# Residue replacements in a minibinder against a SnoaL-like protein

The target is a bacterial SnoaL-like domain-containing protein.

Target sequence: MNNIQAKQFIDALYTAVDNKDLNFLEGVLADNVKFRIGNYPLIDNKAAVLDANRQFFSSIHSMSHRIDKISHTSNTLWCNGSVDYVRLDGSEHSANFATQLTIEQQKIVDYLVYADLSEL

Starting binder sequence: SMTYEEAIEAMDEPMFEAFGKVMDRALEKYENGEDPVLTDEDEDGEELYEEFHRAAKESGQLGIFAPFLLALDGPSEEEFERIAALYKARAQ

The two are predicted to dock like this:
């Protein structure tokens, strides 16, 4: 993974997530992906990850990510930044986040998001 | 999941044109004996990928963009030559 690929992949992922694009996620997640967000339990299969993300997307009106920094080593990407949420009732919430992505065979095998979403 | 063939055929014309600029630069490197991957050491690499990303985003085809981004990250000679052949076939 070089700097161009890391930047473009992170930008594509978060554009897709901000658009609630489950088809994008289906295409880039490995069958054996390990997904975790905040302190929720780890989910370790693609169908369950997609279902959890579908439910999360439907629980909020909108989200907008801003990426501050990207780093990479070998097949692992890290990014950090902030995300602005609008709840279904129109109220707003913001969180800081960091994300680890691990890529194997052109698919995401680790998708680990470190954020405090307890007030969302 | 789409094969490389299906993905390249599905690109609209603006996205395929931007993909083609990336492929033409990667092919130029390959023909000169370099790895067919655009990096920060390539003067135009970042701009070409930004154009490809933008075209894919405007076409609603980030799902096609992302696999090719990962496939072009240091492919084997065999894998690169297969992608290049598919690119050239459509470019005809």

All structures and binding effects described here are computed predictions, not experimental measurements.

## Step 1: Ser1 to Pro, Glu79 to Lys

How does the template (the best binder so far, initially the starting one) respond to an N-terminal proline and a charge reversal in helix 5?

Result: The variant ranks far worse. Binder Glu79 hydrogen-bonds to target Gln106, which lysine only grazes, and proline loses Ser1's faint contact with target Lys107. Losing the carboxylate's hydrogen bond is a plausible cause, though neither replacement is tested alone.

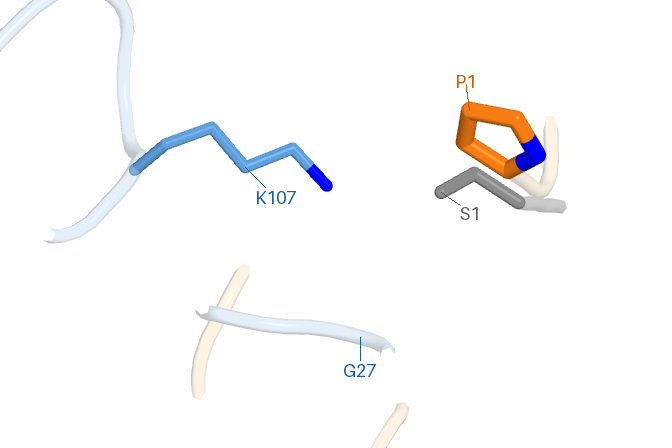
Ser1 to Pro near target Gly27 and Lys107, with the old side chain gray, the new one orange and target residues blue. Each close-up shows one of several predicted models, with close polar atoms joined by dashes; a bond that most other predictions lack is treated as absent in the text.

## Step 2: Leu62 to Val, Phe65 to Lys, Leu70 to Ile

What happens when helix 4 takes a lysine and two beta-branched residues?

Result: Binding is predicted to weaken greatly. In the template, Leu62 covers target Ala12, Thr15 and Phe24; Phe65 meets target Gln8 and Ala12; and Leu70 lies against target Phe9, Ile103 and Gln106. The variant cannot be placed reliably, but a charge on this largely nonpolar face may be costly.

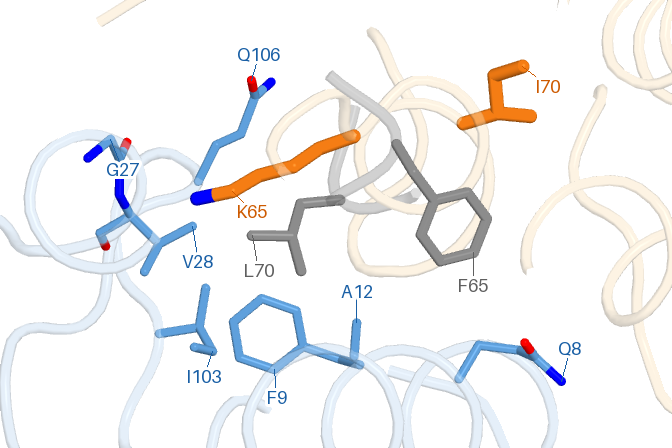
Leu70 to Ile and Phe65 to Lys, laid onto the template's pose beside target Gln8, Phe9, Ala12 and Ile103.

## Step 3: Asp40 to Pro, Leu70 to Thr

How does the binder fare with proline in a loop and threonine in helix 4?

Result: It ranks much worse, and its position on the target is uncertain. Proline lacks the carboxylate of Asp40, which hydrogen-bonds to target Asn3, while threonine offers target Phe9 and Ile103 less nonpolar surface than leucine. Either change could contribute.

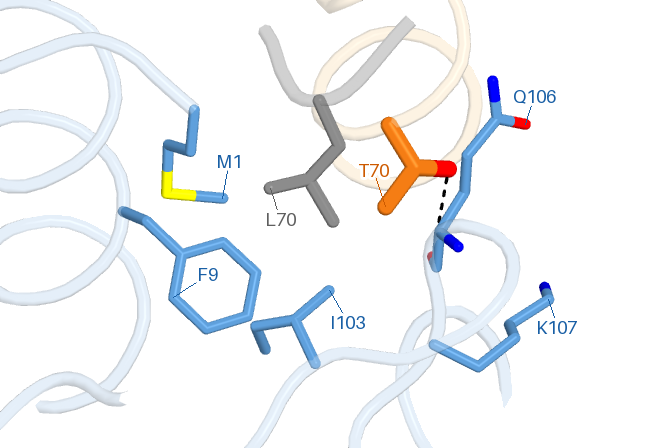
Leu70 to Thr with target Phe9, Ile103 and Gln106.

## Step 4: His53 to Lys, Leu70 to Tyr

What follows from removing a ring in helix 3 and adding one in helix 4?

Result: The pair is predicted to destabilize the complex severely, and no dependable binding geometry emerges. Template His53 hydrogen-bonds to target Gln8 and rests against Asp11 and Ala12. Flexible lysine may not reproduce that fit, and tyrosine may crowd the space Leu70 fills.

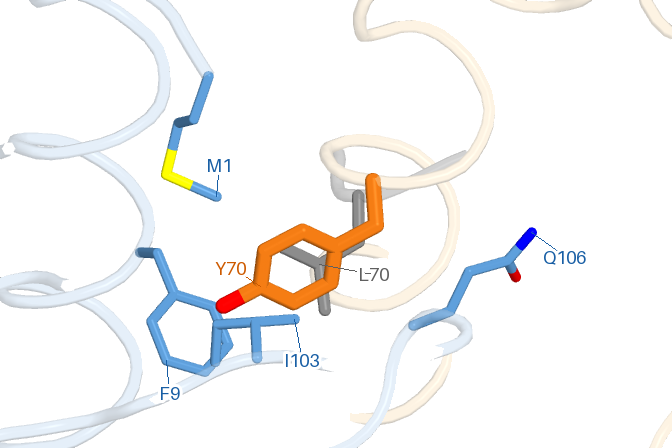
Leu70 to Tyr with target Met1, Phe9, Ile103 and Gln106.

## Step 5: Tyr4 to Phe, Leu62 to Met, Leu69 to Tyr

What if helix 1 loses a hydroxyl while two helix 4 leucines change shape?

Result: The design ranks far below the template. Phenylalanine lacks the hydroxyl likely responsible for Tyr4's hydrogen bond to target Gln106, and tyrosine may be too bulky where Leu69 nestles among target Gln5, Gln8 and Phe9. The variant's placement is too uncertain to check either idea.

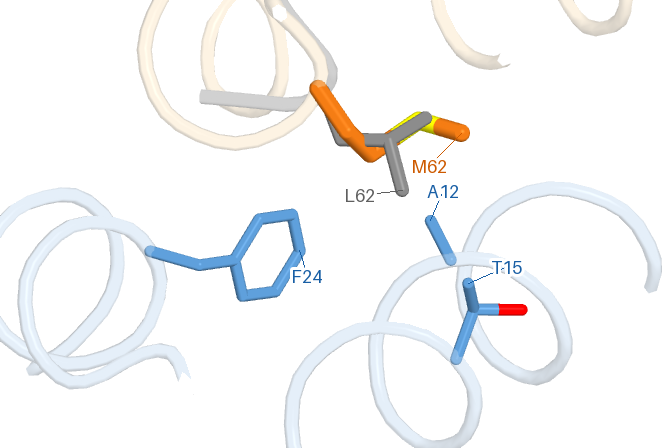
Leu62 to Met with target Ala12, Thr15 and Phe24.

## Step 6: Asp40 to Tyr, Leu69 to Met, Leu70 to Glu

How does an aromatic loop residue combine with methionine and glutamate in helix 4?

Result: Much weaker binding is predicted, without a trustworthy arrangement of the chains. Template Leu69 and Leu70 both touch target Phe9, and burying glutamate beside that ring would probably be unfavorable. Tyrosine may also disrupt the loop's hydrogen bond to target Asn3.

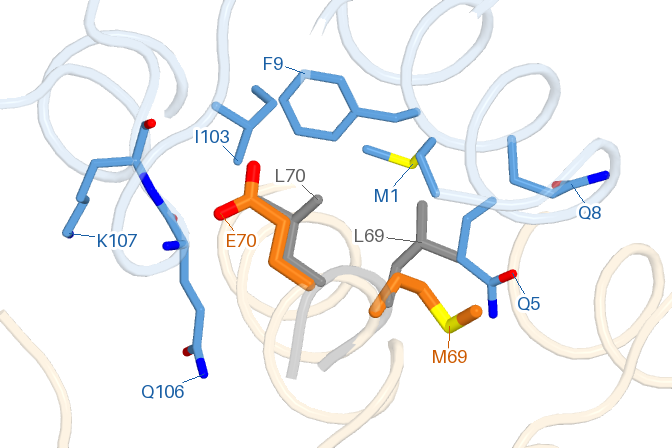
Leu70 to Glu and Leu69 to Met, overlaid on the template's pose with target Gln5, Gln8, Phe9 and Ile103.

## Step 7: Ala26 to Leu, Thr39 to Asp, Ala66 to Val

What comes of enlarging alanines in helices 2 and 4 and adding an acid to the loop?

Result: This design ranks better and becomes the template. Val66 keeps alanine's contacts with target Phe9 and Phe24 and also reaches Val28, suggesting that it fills spare nonpolar space. Asp39 settles against target Asn2, whereas threonine only brushes Asn2 and Ile4. Leu26 makes no lasting target contact, and binder Asp73 loses its hydrogen bond to the backbone of target Met1. The gain cannot be assigned to any one replacement.

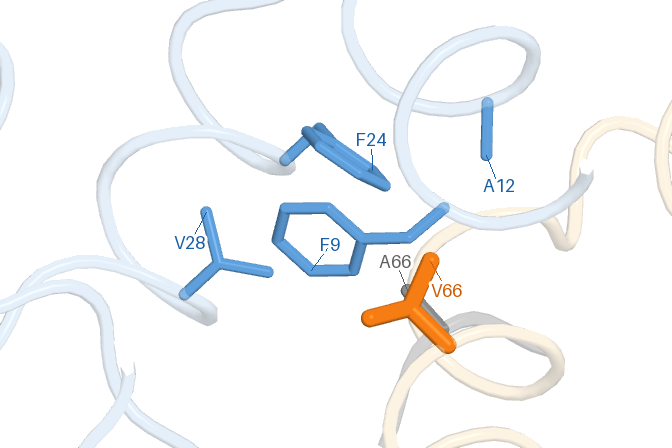
Ala66 to Val with target Phe9, Ala12, Phe24 and Val28.

## Step 8: Gln61 to Ser, Leu72 to Phe

How does helix 4 fare with a smaller polar residue and a new aromatic ring?

Result: The replacements are predicted to stabilize the complex, and both enter the template. Leu72 scarcely reaches target Gln5, but Phe72 hydrogen-bonds to it through the binder backbone, as Leu69 now does too. Asp73 regains its bond to target Met1, while Leu70 loses contact with target Ile103. Position 61 has no persistent target contact either way. Since the new bonds involve backbone atoms, the helix may be seated a little differently.

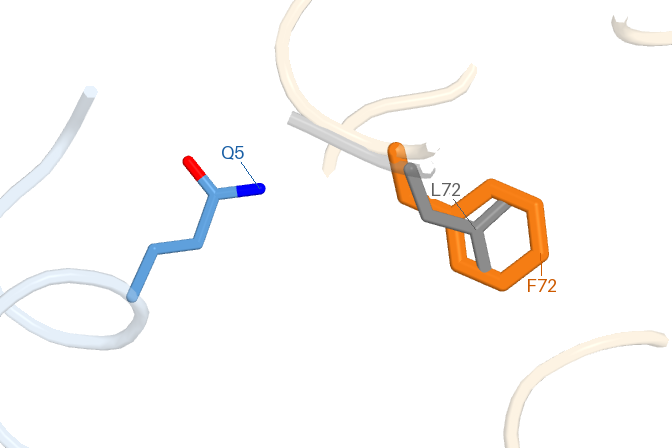
Leu72 to Phe with target Gln5.

## Step 9: Asp40 to Asn, Glu46 to Gln, Leu62 to Phe

What happens when acids in the loop and helix 3 become amides and helix 4 gains another ring?

Result: The variant ranks far worse, with no convincing placement. In the template, Asp40 bonds to target Asn3 and Glu46 leans on target Ile4. The amides preserve size but remove charge, while phenylalanine may overfill the site by target Thr15 and Phe24.

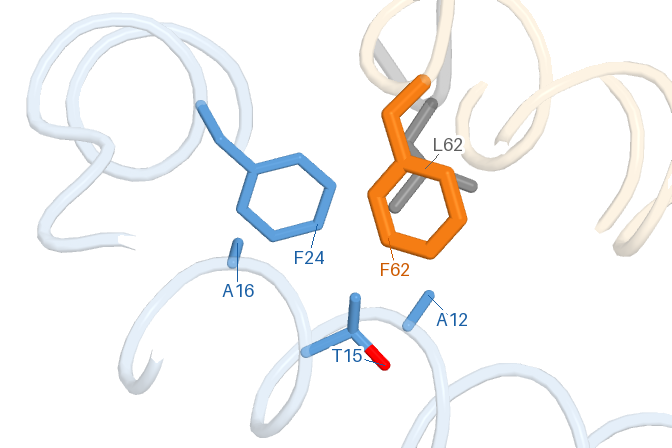
Leu62 to Phe with target Ala12, Thr15, Ala16 and Phe24.

## Step 10: Pro67 to Met, Ala71 to Ile

What is the effect of two larger nonpolar side chains in helix 4?

Result: They are predicted to strengthen binding and are carried into the template. The contacts do not explain why: Met67 loses proline's slight touch on target Gln106, and Ile71 only skims that residue, as alanine does. Removing proline, which lacks a backbone NH, might favor a more regular helix.

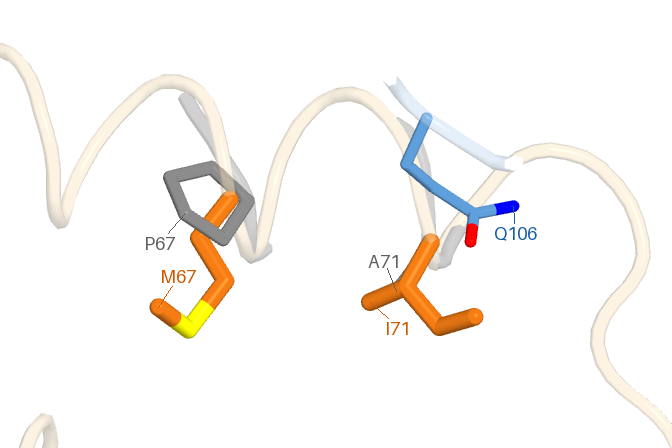
Ala71 to Ile and Pro67 to Met with target Gln106.

## Step 11: Asp40 to Pro, Tyr49 to Ile

How does a loop proline fare alongside a smaller side chain in helix 3?

Result: The design ranks much worse, and the binder shifts on the target. Pro40 meets target Asn2 instead of bonding to Asn3, and binder Asp39 loses its contact with Asn2. Ile49 keeps tyrosine's contact with target Gln8 but not Ile4. Together, these changes probably loosen the hold on the target's N-terminus.

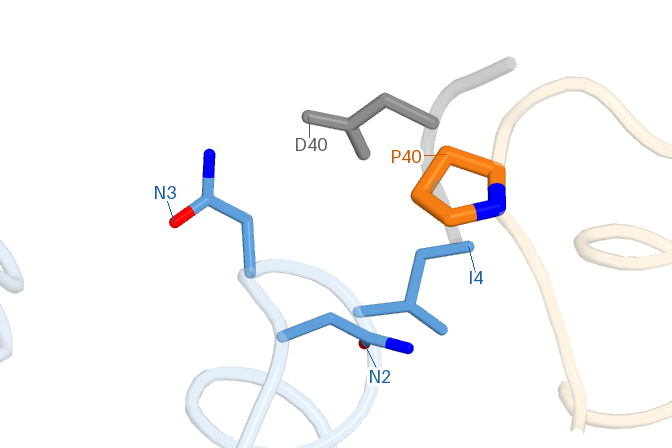
Asp40 to Pro with target Asn2, Asn3 and Ile4.

## Step 12: Lys57 to Leu, Asp73 to Met

What if charged residues in helix 3 and the loop after helix 4 become nonpolar?

Result: Strong destabilization of the complex is predicted. Leu57 touches target Thr15 as lysine does. Met73 lies against target Met1 and Gln5 but loses aspartate's hydrogen bond to the Met1 backbone, and binder Leu69's backbone bond to Gln5 also disappears. Added packing, of Leu62 on target Ala12 and Ile71 on target Gln106, apparently does not compensate.

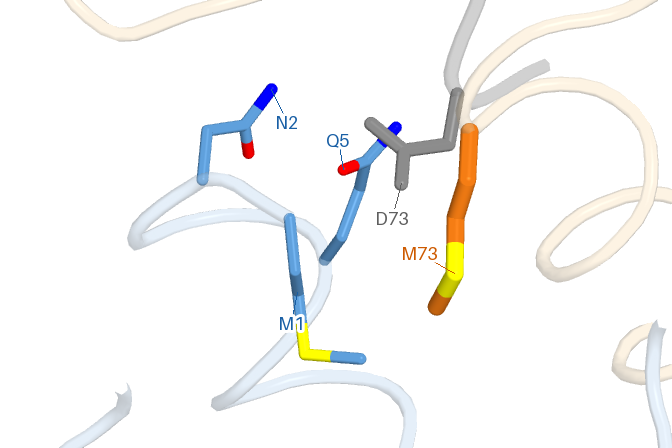
Asp73 to Met with target Met1, Asn2 and Gln5.

## Step 13: Gly45 to Leu, Leu62 to Ile

How does adding a side chain in helix 3 combine with moving a branch point in helix 4?

Result: The combination ranks far worse. Ile62 adds target Ala12 to leucine's current partners, Thr15 and Phe24, while Leu45 loses glycine's marginal contact with target Ile4. Elsewhere, binder Leu38 gains packing on target Ile4, and His53 on target Gln8. Asp40 trades target Asn3, hydrogen bond included, for Asn2, which binder Asp39 releases. This loop rearrangement may outweigh the extra packing.

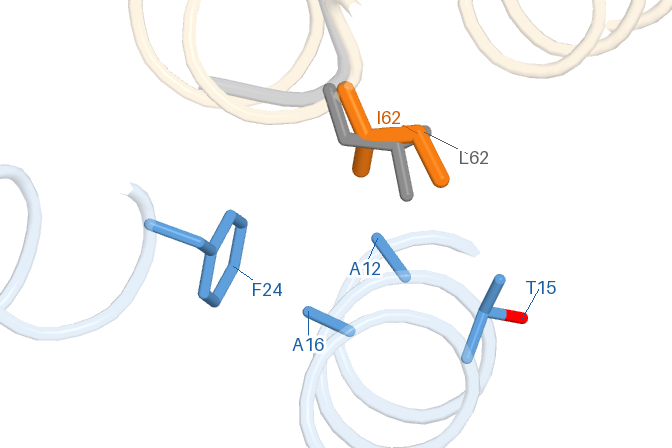
Leu62 to Ile with target Ala12, Thr15, Ala16 and Phe24.

## Step 14: Asp39 to Val, Phe65 to Leu

What follows when aliphatic residues replace a loop acid and a helix 4 ring?

Result: The pair is predicted to weaken binding sharply. Val39 only grazes target Asn2 and Ile4, giving up aspartate's closer fit against Asn2. Leu65 loses phenylalanine's contacts with target Gln8 and Ala12, and binder Leu69 comes away from target Phe9. Leucine may simply lack the reach needed at position 65.

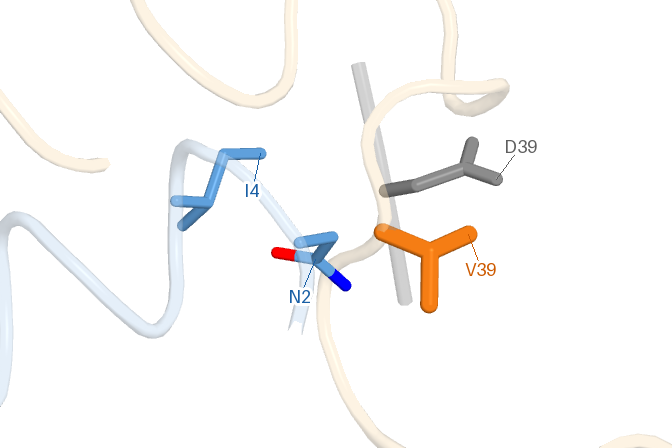
Asp39 to Val with target Asn2 and Ile4.

## Step 15: Lys57 to His, Gly63 to Tyr, Leu70 to Ile

How does the binder respond to new rings in helices 3 and 4, plus an isoleucine in helix 4?

Result: It ranks much worse, for reasons the contacts do not reveal. His57 retains target Thr15, and Ile70 retains target Phe9, Ile103 and Gln106, all touched by Leu70 in the current template. Tyr63 rests on target Phe24, which glycine hardly reaches. Binder Leu62 gains target Ala16, and Val66 recovers target Val28, a contact the template no longer has.

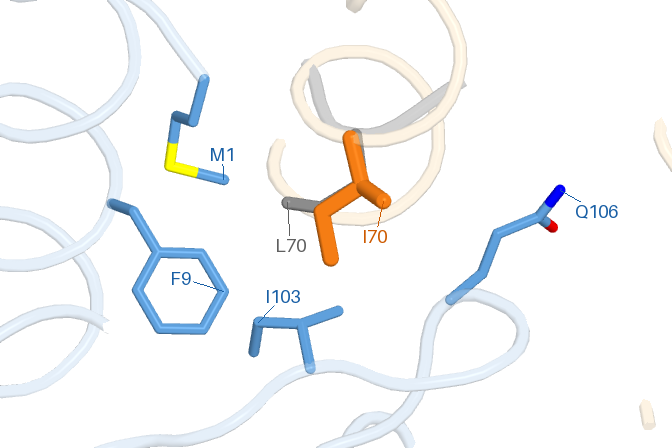
Leu70 to Ile with target Met1, Phe9, Ile103 and Gln106.

## Step 16: Leu62 to Gly, Ile71 to Ser

What happens when two nonpolar residues in helix 4 shrink?

Result: The complex is predicted to be far less stable, and its geometry is unresolved. Glycine removes the side chain that covers target Thr15 and Phe24, and it may also loosen the helix. Ile71 makes only glancing contact with target Gln106, but serine could still contribute to the decline.

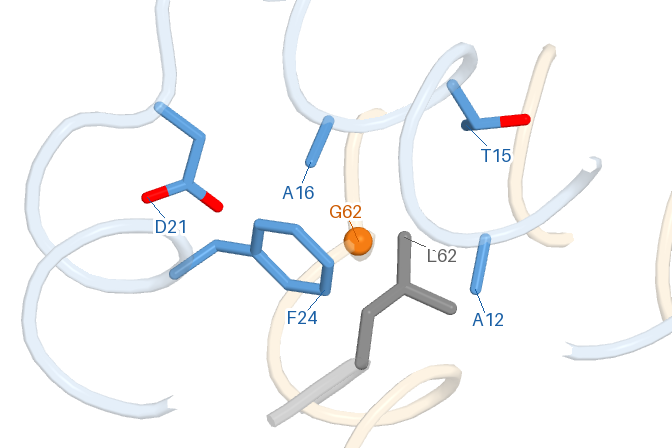
Leu62 to Gly with target Ala12, Thr15, Ala16 and Phe24.

## The final design and what the target favors

The template from step 10 is the best overall and ranks far better than the start. It carries Ala26 to Leu, Thr39 to Asp, Gln61 to Ser, Ala66 to Val, Pro67 to Met, Ala71 to Ile and Leu72 to Phe, and its interface is predicted with confidence.

Final binder sequence: SMTYEEAIEAMDEPMFEAFGKVMDRLLEKYENGEDPVLDDEDEDGEELYEEFHRAAKESGSLGIFVMFLLIFDGPSEEEFERIAALYKARAQ

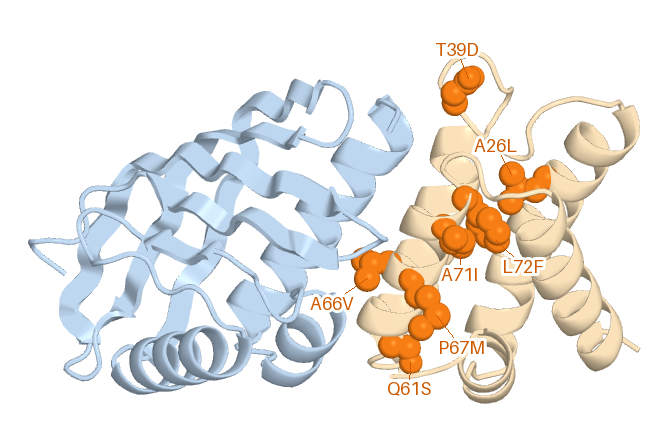
The final complex, with the target pale blue, the binder pale orange and side chains that differ from the start as orange spheres.

Every step combines replacements, so preferences at single positions are inferences. The predictions favor a closely fitted nonpolar face on binder helix 4: Leu62 against target Thr15 and Phe24, aromatic Phe65 over target Gln8 and Ala12, compact Val66 by target Phe9 and Phe24, and Leu69 and Leu70 around target Phe9. Helix 3 supports it, with Glu46 and Tyr49 on target Ile4, His53 hydrogen-bonded to target Gln8, and Lys57 on target Thr15.

At the target's N-terminus, the predictions favor short acidic side chains: Asp39 against target Asn2, Asp40 bonded to target Asn3, and Asp73 bonded to the backbone of target Met1. The binder backbone adds hydrogen bonds from Leu38 to target Asn2, and from Leu69 and Phe72 to target Gln5.

The predictions disfavor designs that replace these aspartates, put charged or polar residues on the nonpolar face, or remove the rings at binder positions 49, 53 and 65. Every variant that alters Leu62 or Leu70 ranks far worse, even with isoleucine, so leucine is the safer choice at both. Trading hydrogen bonds at the target's N-terminus for extra packing is also best avoided.